User: This site on a Pseudomonadota (2Fe-2S) ferredoxin mixes acidic and hydrophobic side chains. How can a nanobody cover the greasy parts without burying unpaired charges?

Target: MVVETTINPDGTDTMPHITFIDFEGTQRTVDANVGDTLMEAATSNDIPGIDADCGGACACATCHVYIDSNWQDEVGAAEDLETEMLEVAEEVKSNSRLSCQVVVTDSMDGLVVTTPESQY

Starting nanobody: QVQLQESGGGLVQAGGSLRLSCAASGSDYRILATGWYRQAPGKEREFVAGIFYYGKTIYADSVKGRFTISRDNDTVYLQMNSLKPEDTAVYYCAAAAVSRSRRGARRTYWGQGTQVTVSS

Here is the predicted structure of the unmutated complex.
Amino acid sequence: MVVETTINPDGTDTMPHITFIDFEGTQRTVDANVGDTLMEAATSNDIPGIDADCGGACACATCHVYIDSNWQDEVGAAEDLETEMLEVAEEVKSNSRLSCQVVVTDSMDGLVVTTPESQY
Amino acid sequence: QVQLQESGGGLVQAGGSLRLSCAASGSDYRILATGWYRQAPGKEREFVAGIFYYGKTIYADSVKGRFTISRDNDTVYLQMNSLKPEDTAVYYCAAAAVSRSRRGARRTYWGQGTQVTVSS
């Protein structure tokens, strides 16, 4: 199906650019679709450390990320069900979120998140 | 908006079983996670079980092995086996959902609760 959307002639300002920083400091920037979760954006672009298939072992896959300090107000904090799921994650911090619970919005262009070392 | 309707509560003898249902309805939303909480008289609300949109489940330690959460389309079920008097509580369905608008915020929606009473 062909989806008719307004296409920016430059192609760069209509999709949020999201940067994932791994535990070694490597930055990877992806073009995300508004309405997807951060986990979906990461897995669609082969970002390591998020829902990585662990060779099919699935039980070790996590979607835990740290939200950059400049973005915490925009992204918001974990609450209720997400908090309960974070209780079993490793290295949880005040800026922890589950990437499956963060939906990409058009205001998130430039969003920066970091993946925990424990997810590899 | 998301509306959640619980059903399946009631009175049951210790050792018995009940199956709770949580039907979600509404338009223009995406459910990211659904779960169950419970509140006994004089106690704080506590988490029971949750299920993420991609199928991952989590359980409170007090119910592991006895309760099973599952999802079929927009309905989430909690199968409660080997019930004990301490399981007596009002059970609340909760869903983390986001509007499909480009600026939709993630919110937690709650059902009205269904009473489960386990007699000894």
């Amino acid at each position: 199906m062909v989806v008719e959307t307004t296409i920016n002639p430059d192609g760069t300002d209509t999709m949020p650019h999201i940067t994932f920083i791994d535990f070694e400091g490597t930055q990877r920037t992806v073009d995300a679709n508004v309405g997807d979760t951060l986990m979906e954006a990461a897995t669609s672009n082969d970002i390591p450390g998020i829902d990585a298939d662990c060779g099919g072992a699935c039980a070790c896959a996590t979607c835990h990320v740290y939200i950059d300090s400049n973005w915490q107000d925009e992204v918001g904090a974990a609450e209720d069900l997400e908090t309960e799921m974070l209780e079993v994650a490793e290295e949880v911090k005040s800026n922890s979120r589950l990437s499956c619970q963060v939906v990409v919005t058009d205001s998130m262009d430039g969003l920066v998140v970091t993946t925990p070392e424990s997810q590899y | 908006q998301v509306q959640l309707q619980e059903s399946g509560g009631g009175l049951v003898q210790a050792g018995g079983s009940l199956r709770l249902s949580c039907a979600a309805s509404g338009s223009d939303y995406r459910i990211l996670a659904t779960g169950w909480y419970r509140q006994a008289p004089g106690k704080e609300r506590e988490f029971v079980a949750g299920i993420f949109y991609y199928g991952k489940t989590i359980y409170a330690d007090s119910v592991k092995g006895r309760f099973t959460i599952s999802r079929d389309n927009d309905t989430v079920y909690l199968q409660m086996n080997s019930l004990k008097p301490e399981d007596t509580a009002v059970y609340y369905c909760a869903a983390a959902a986001v509007s499909r608008s480009r600026r939709g915020a993630r919110r937690t929606y709650w059902g009205q609760g269904t009473q489960v009473t386990v007699s000894s």

Reply: The starting binder sets aromatic CDR2 residues against target M39, M85 and C100, while its arginines pair with target E40 and E82. Every structure and binding outcome here is predicted, with nothing measured. Numbering is sequential along each chain, not an antibody scheme, and the baseline is the best design so far.

User: What do L32V, T34N and F52H do?

Reply: Predicted affinity falls sharply. Binder V32 loses leucine's backbone hydrogen bond to target Q101 and its contact with V103, while H52 loses target C100. Binder position 34 still only grazes target L81. The pose shifts, and no single substitution can be blamed.

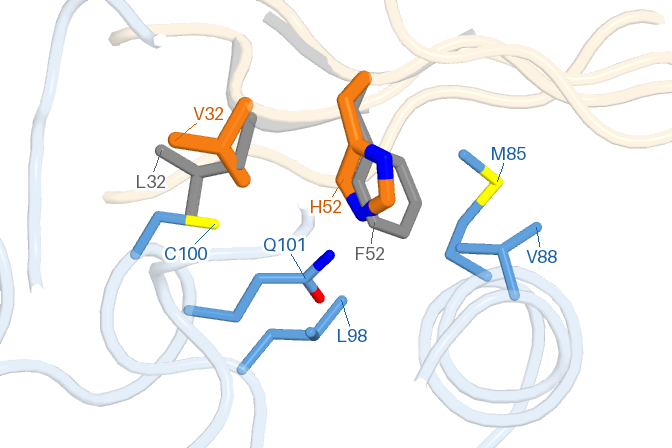
F52H and L32V near target M85, C100 and Q101, with the old binder overlaid on the new pose (old side chains gray, new orange, target blue). Only one of the repeated predictions is pictured each time, with dashes for its possible hydrogen bonds; the discussion ignores those that don't recur across predictions.

User: And A96R alone?

Reply: This mutant ranks far lower, with no reliable pose. Binder A96 in CDR3 lies just beside target L81 and Q101, probably with too little room for arginine.

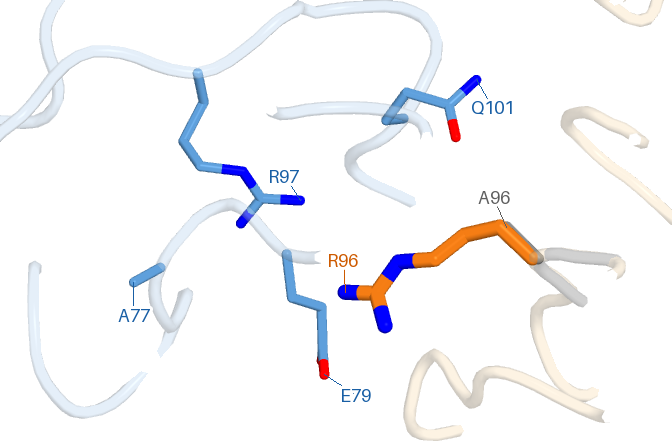
A96R overlaid on the baseline pose, near target E79, R97 and Q101.

User: How about G35V, R102H and T108R?

Reply: Predicted binding is much weaker, and the binder's placement is uncertain. Binder T108 hydrogen-bonds to target D80, G35 skirts target L81, and R102 has no stable partner. Added bulk at 35 or 108 may crowd the interface.

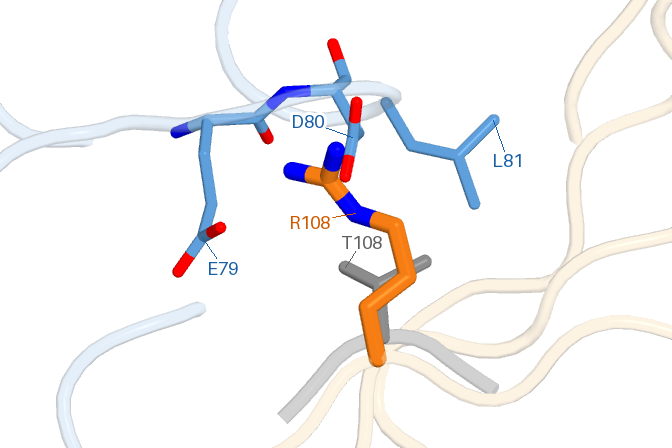
T108R overlaid on the baseline pose, near target D80 and L81.

User: What follows from R30N, L32F and Y54R?

Reply: The modelled interaction gets far weaker, leaving no dependable pose. Asparagine cannot reproduce binder R30's salt bridge with target E40, and R54 puts charge where tyrosine covers target M39 and C100. Phenylalanine may also be too bulky beside target Q101.

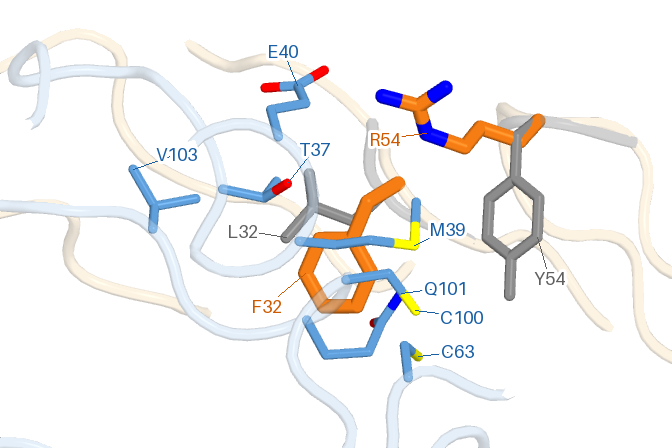
L32F and Y54R overlaid on the baseline pose, near target M39, C100 and Q101.

User: And R30K, F52W and Y53H?

Reply: Predicted affinity falls steeply, with no trustworthy arrangement. Similar chemistry may not preserve the fit: binder F52 nestles against target M85, L98 and C100, while Y53 and R30 both engage target E40.

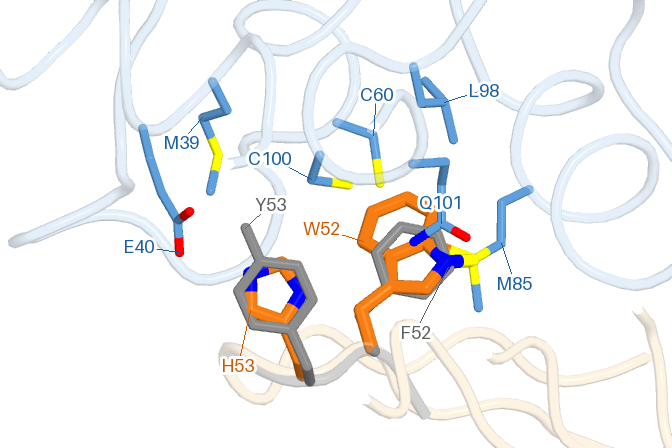
F52W and Y53H near target M39, E40, M85 and C100.

User: What about L32M, Y54K and T108Y?

Reply: The mutant ranks much lower and finds no settled pose. Lysine plausibly suits target M39 poorly, but the binder's contacts with target Q101 and D80 are also at stake.

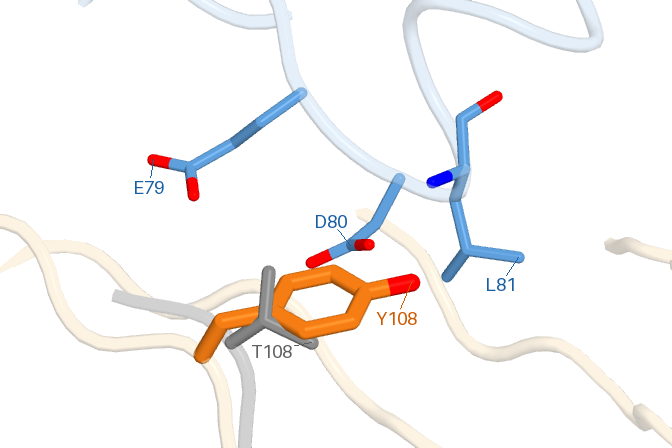
T108Y overlaid on the baseline pose, near target D80 and L81.

User: How do L32V, K56M and V98I fare?

Reply: Predicted binding is about unchanged, so the baseline stays. Binder M56 gains contact with target C54 and M85, and I98 keeps target V103. Binder V32 retains the backbone bond to target Q101 but loses packing, and R106 loses its salt bridge to target E82. Gains and losses may cancel.

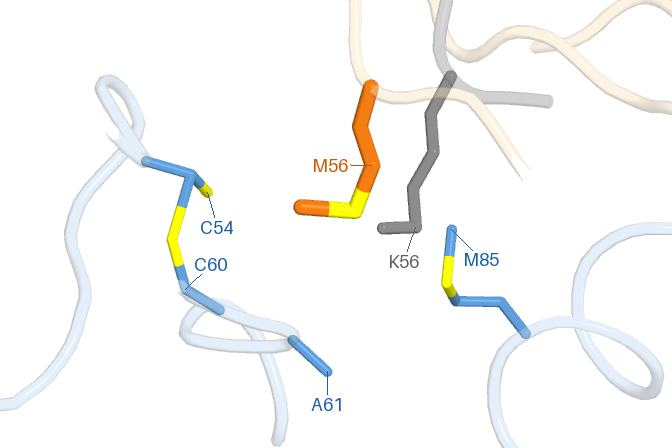
K56M near target C54, C60 and M85.

User: And R30G, I58T and T108S?

Reply: Predicted affinity falls a long way. Glycine gives up binder R30's bonds to target E40 and the G35 backbone, T58 loses target V88, and R106 loses its bond to target Q101. Binder S108 still holds target D80, so the other substitutions are likelier causes.

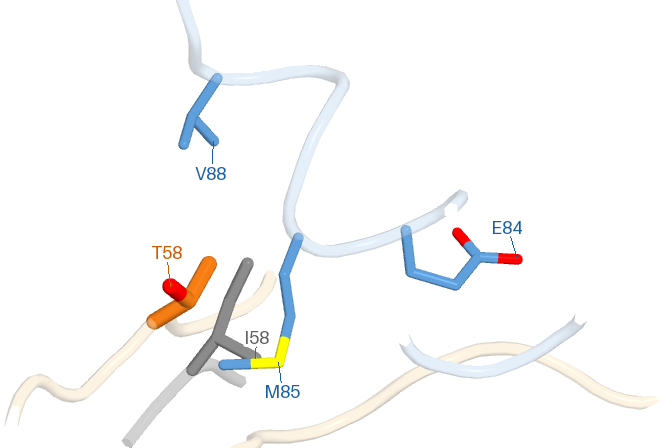
I58T near target M85 and V88.

User: What happens with A33M, G35Y and R106Y?

Reply: The modelled interaction gets much weaker, and the pose is unresolved. Large side chains replace small ones beside target L81, possibly clashing, and tyrosine cannot form binder R106's salt bridge with target E82.

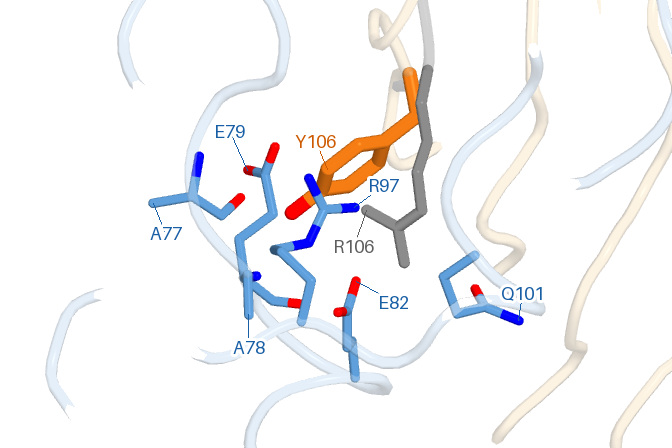
R106Y overlaid on the baseline pose, near target E82, R97 and Q101.

User: And G104L alone?

Reply: Predicted affinity rises, and this mutant becomes the baseline. In CDR3, glycine only brushes target T105, whereas leucine rests against both V103 and T105. That added nonpolar contact apparently outweighs losing the salt bridge from binder R103 to target D106.

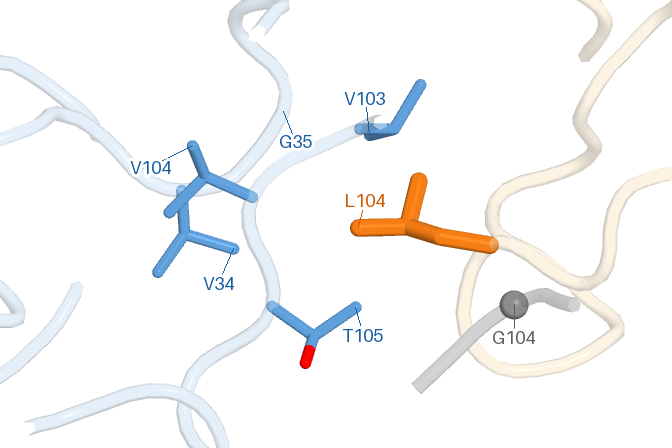
G104L near target V103 and T105.

User: What about L32V, I58K and L104M?

Reply: Predicted binding is far weaker, without a credible pose. Lysine brings charge to hydrophobic target M85 and V88, a plausible mismatch, though both leucines touching target V103 change too.

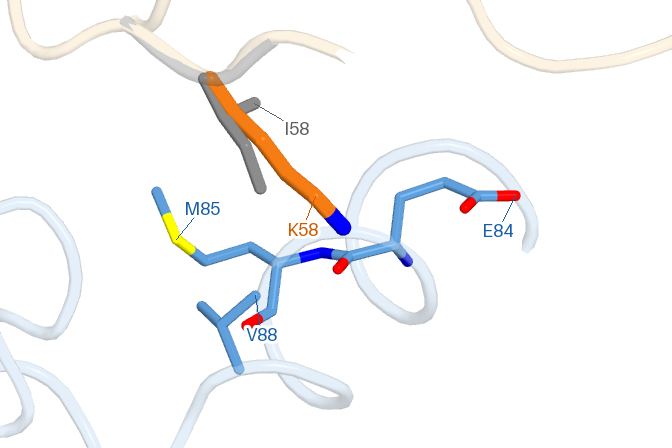
I58K overlaid on the baseline pose, near target M85 and V88.

User: How do Y53W, Y54F and R103G compare?

Reply: The mutant ranks higher, and all these substitutions carry forward. Binder W53 still covers target T37, M39 and E40, trading tyrosine's hydrogen bond to T37 for one to the C100 backbone. Binder F54 keeps target M39 and C100 without a hydroxyl, and R103 has little contact left to lose. The indole may fit better, but its contribution is not isolated.

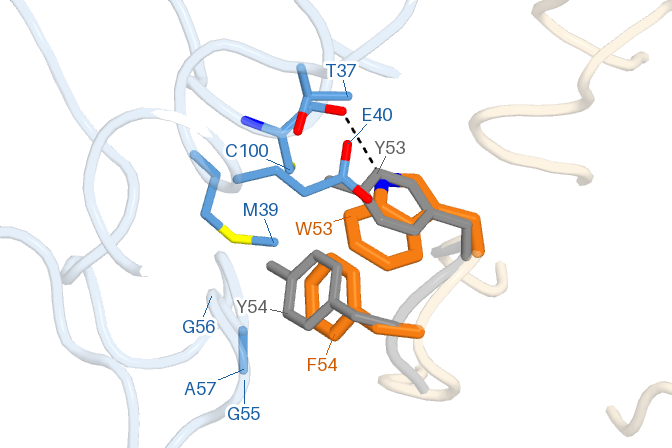
Y53W and Y54F near target T37, M39, E40 and C100.

User: And I58V, A105T and R106P?

Reply: Predicted affinity falls heavily, and no pose is convincing. Proline cannot supply binder R106's bonds to target E82 and Q101, and may distort CDR3. Binder A105 has no lasting contact, while valine shortens the side chain facing target M85 and V88.

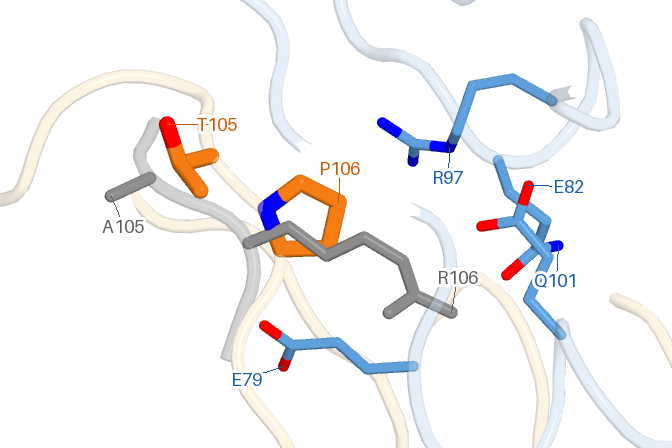
R106P and A105T overlaid on the baseline pose, near target E82 and Q101.

User: What do T34R, F52Y and G103A give?

Reply: The modelled interaction gets weaker. Binder Y52 keeps target M85 and L98 but loses C100 and Q101, perhaps because its hydroxyl fits poorly. Binder positions 34 and 103 remain marginal contacts, though neither can be ruled out.

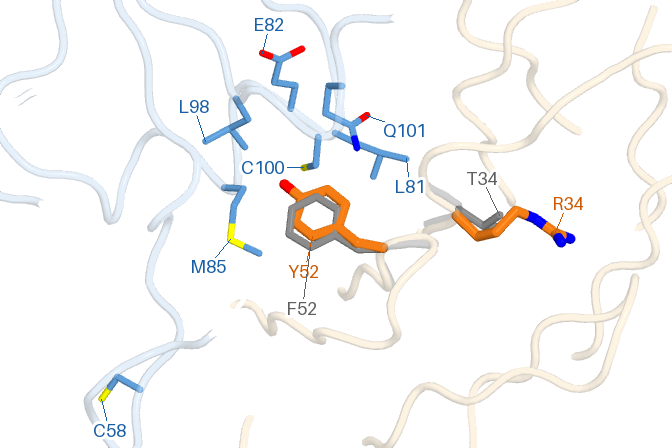
F52Y and T34R near target L81, M85, L98 and C100.

User: And S99D alone?

Reply: It ranks lower. Neither residue touches the target consistently, so direct contacts do not explain this. Elsewhere, binder R30 and W53 lose target G35 and T37 respectively, while L104 gains target G35. Extra negative charge may be unfavorable near an acidic protein.

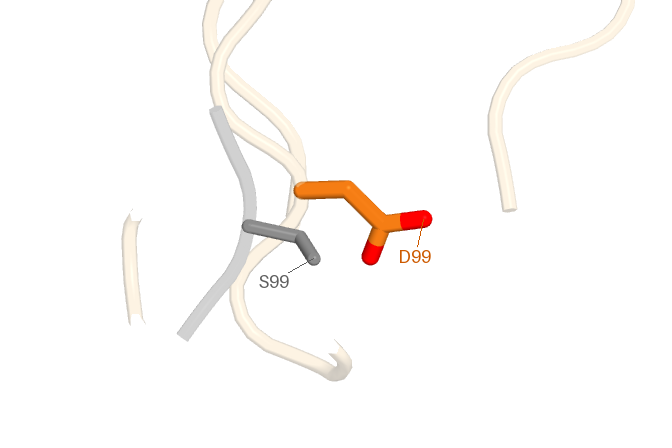
S99D, with no target residue close enough to draw.

User: What about I58V alone?

Reply: Predicted affinity holds about level, and the baseline keeps isoleucine. Valine still reaches target M85 and V88, and binder K56 picks up target C60. This suggests that the earlier loss involving I58V owes more to R106P or A105T.

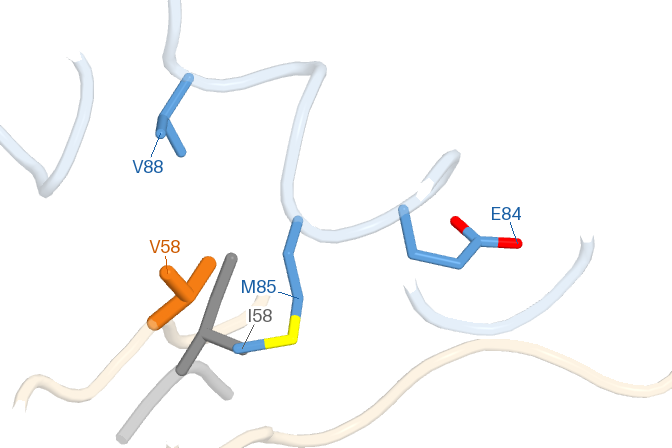
I58V near target M85 and V88.

User: And G35T, F54L and R106W?

Reply: Predicted binding is much weaker. Binder T35 now touches target L81, and W106 spreads over target residues including L81, M85 and L98, but in a different pose. The salt bridge to target E82 is gone, and binder L54 lets go of target M39 and C100. The new contacts apparently cannot compensate.

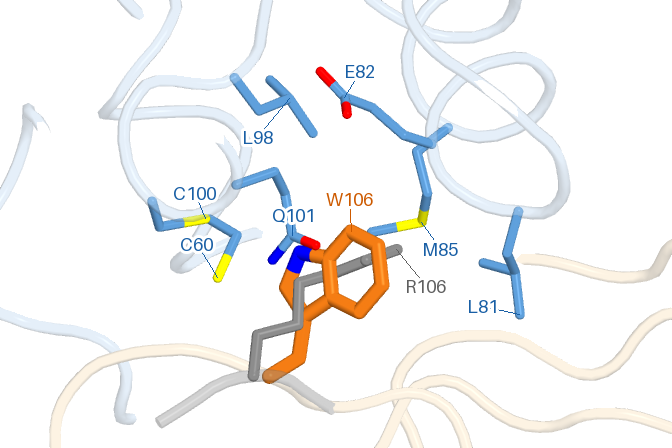
R106W near target L81, E82 and M85, with the old binder overlaid on the new pose.

User: Which design ranks highest overall, and what does this target want?

Reply: The design carrying Y53W, Y54F, R103G and G104L ranks above the start, with moderate confidence in its predicted interface.

Final design: QVQLQESGGGLVQAGGSLRLSCAASGSDYRILATGWYRQAPGKEREFVAGIFWFGKTIYADSVKGRFTISRDNDTVYLQMNSLKPEDTAVYYCAAAAVSRSRGLARRTYWGQGTQVTVSS

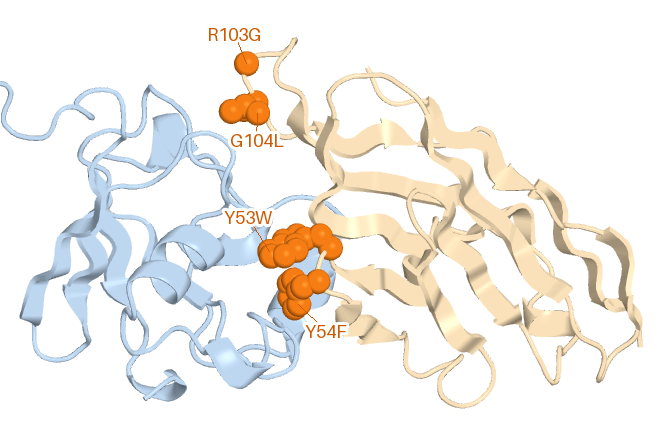
The final complex, target pale blue and binder pale orange, with side chains that differ from the start as orange spheres.

The predictions favor an aromatic CDR2, with F52 against target M85, L98 and C100, and W53 and F54 over target M39. Binder position 58 takes isoleucine or valine beside target V88, while L32, V98 and L104 cover target V103. Framework Y37 and F47 hold target L81.

Around that core, they favor keeping binder R30 and R106 paired with target E40 and E82, and a small hydroxyl side chain at 108 for target D80. They disfavor arginine at binder 96 and aspartate at 99. Bulk at binder 33 or 35 and positive charge at 54 or 58 also look best avoided, though that evidence comes only from combined substitutions.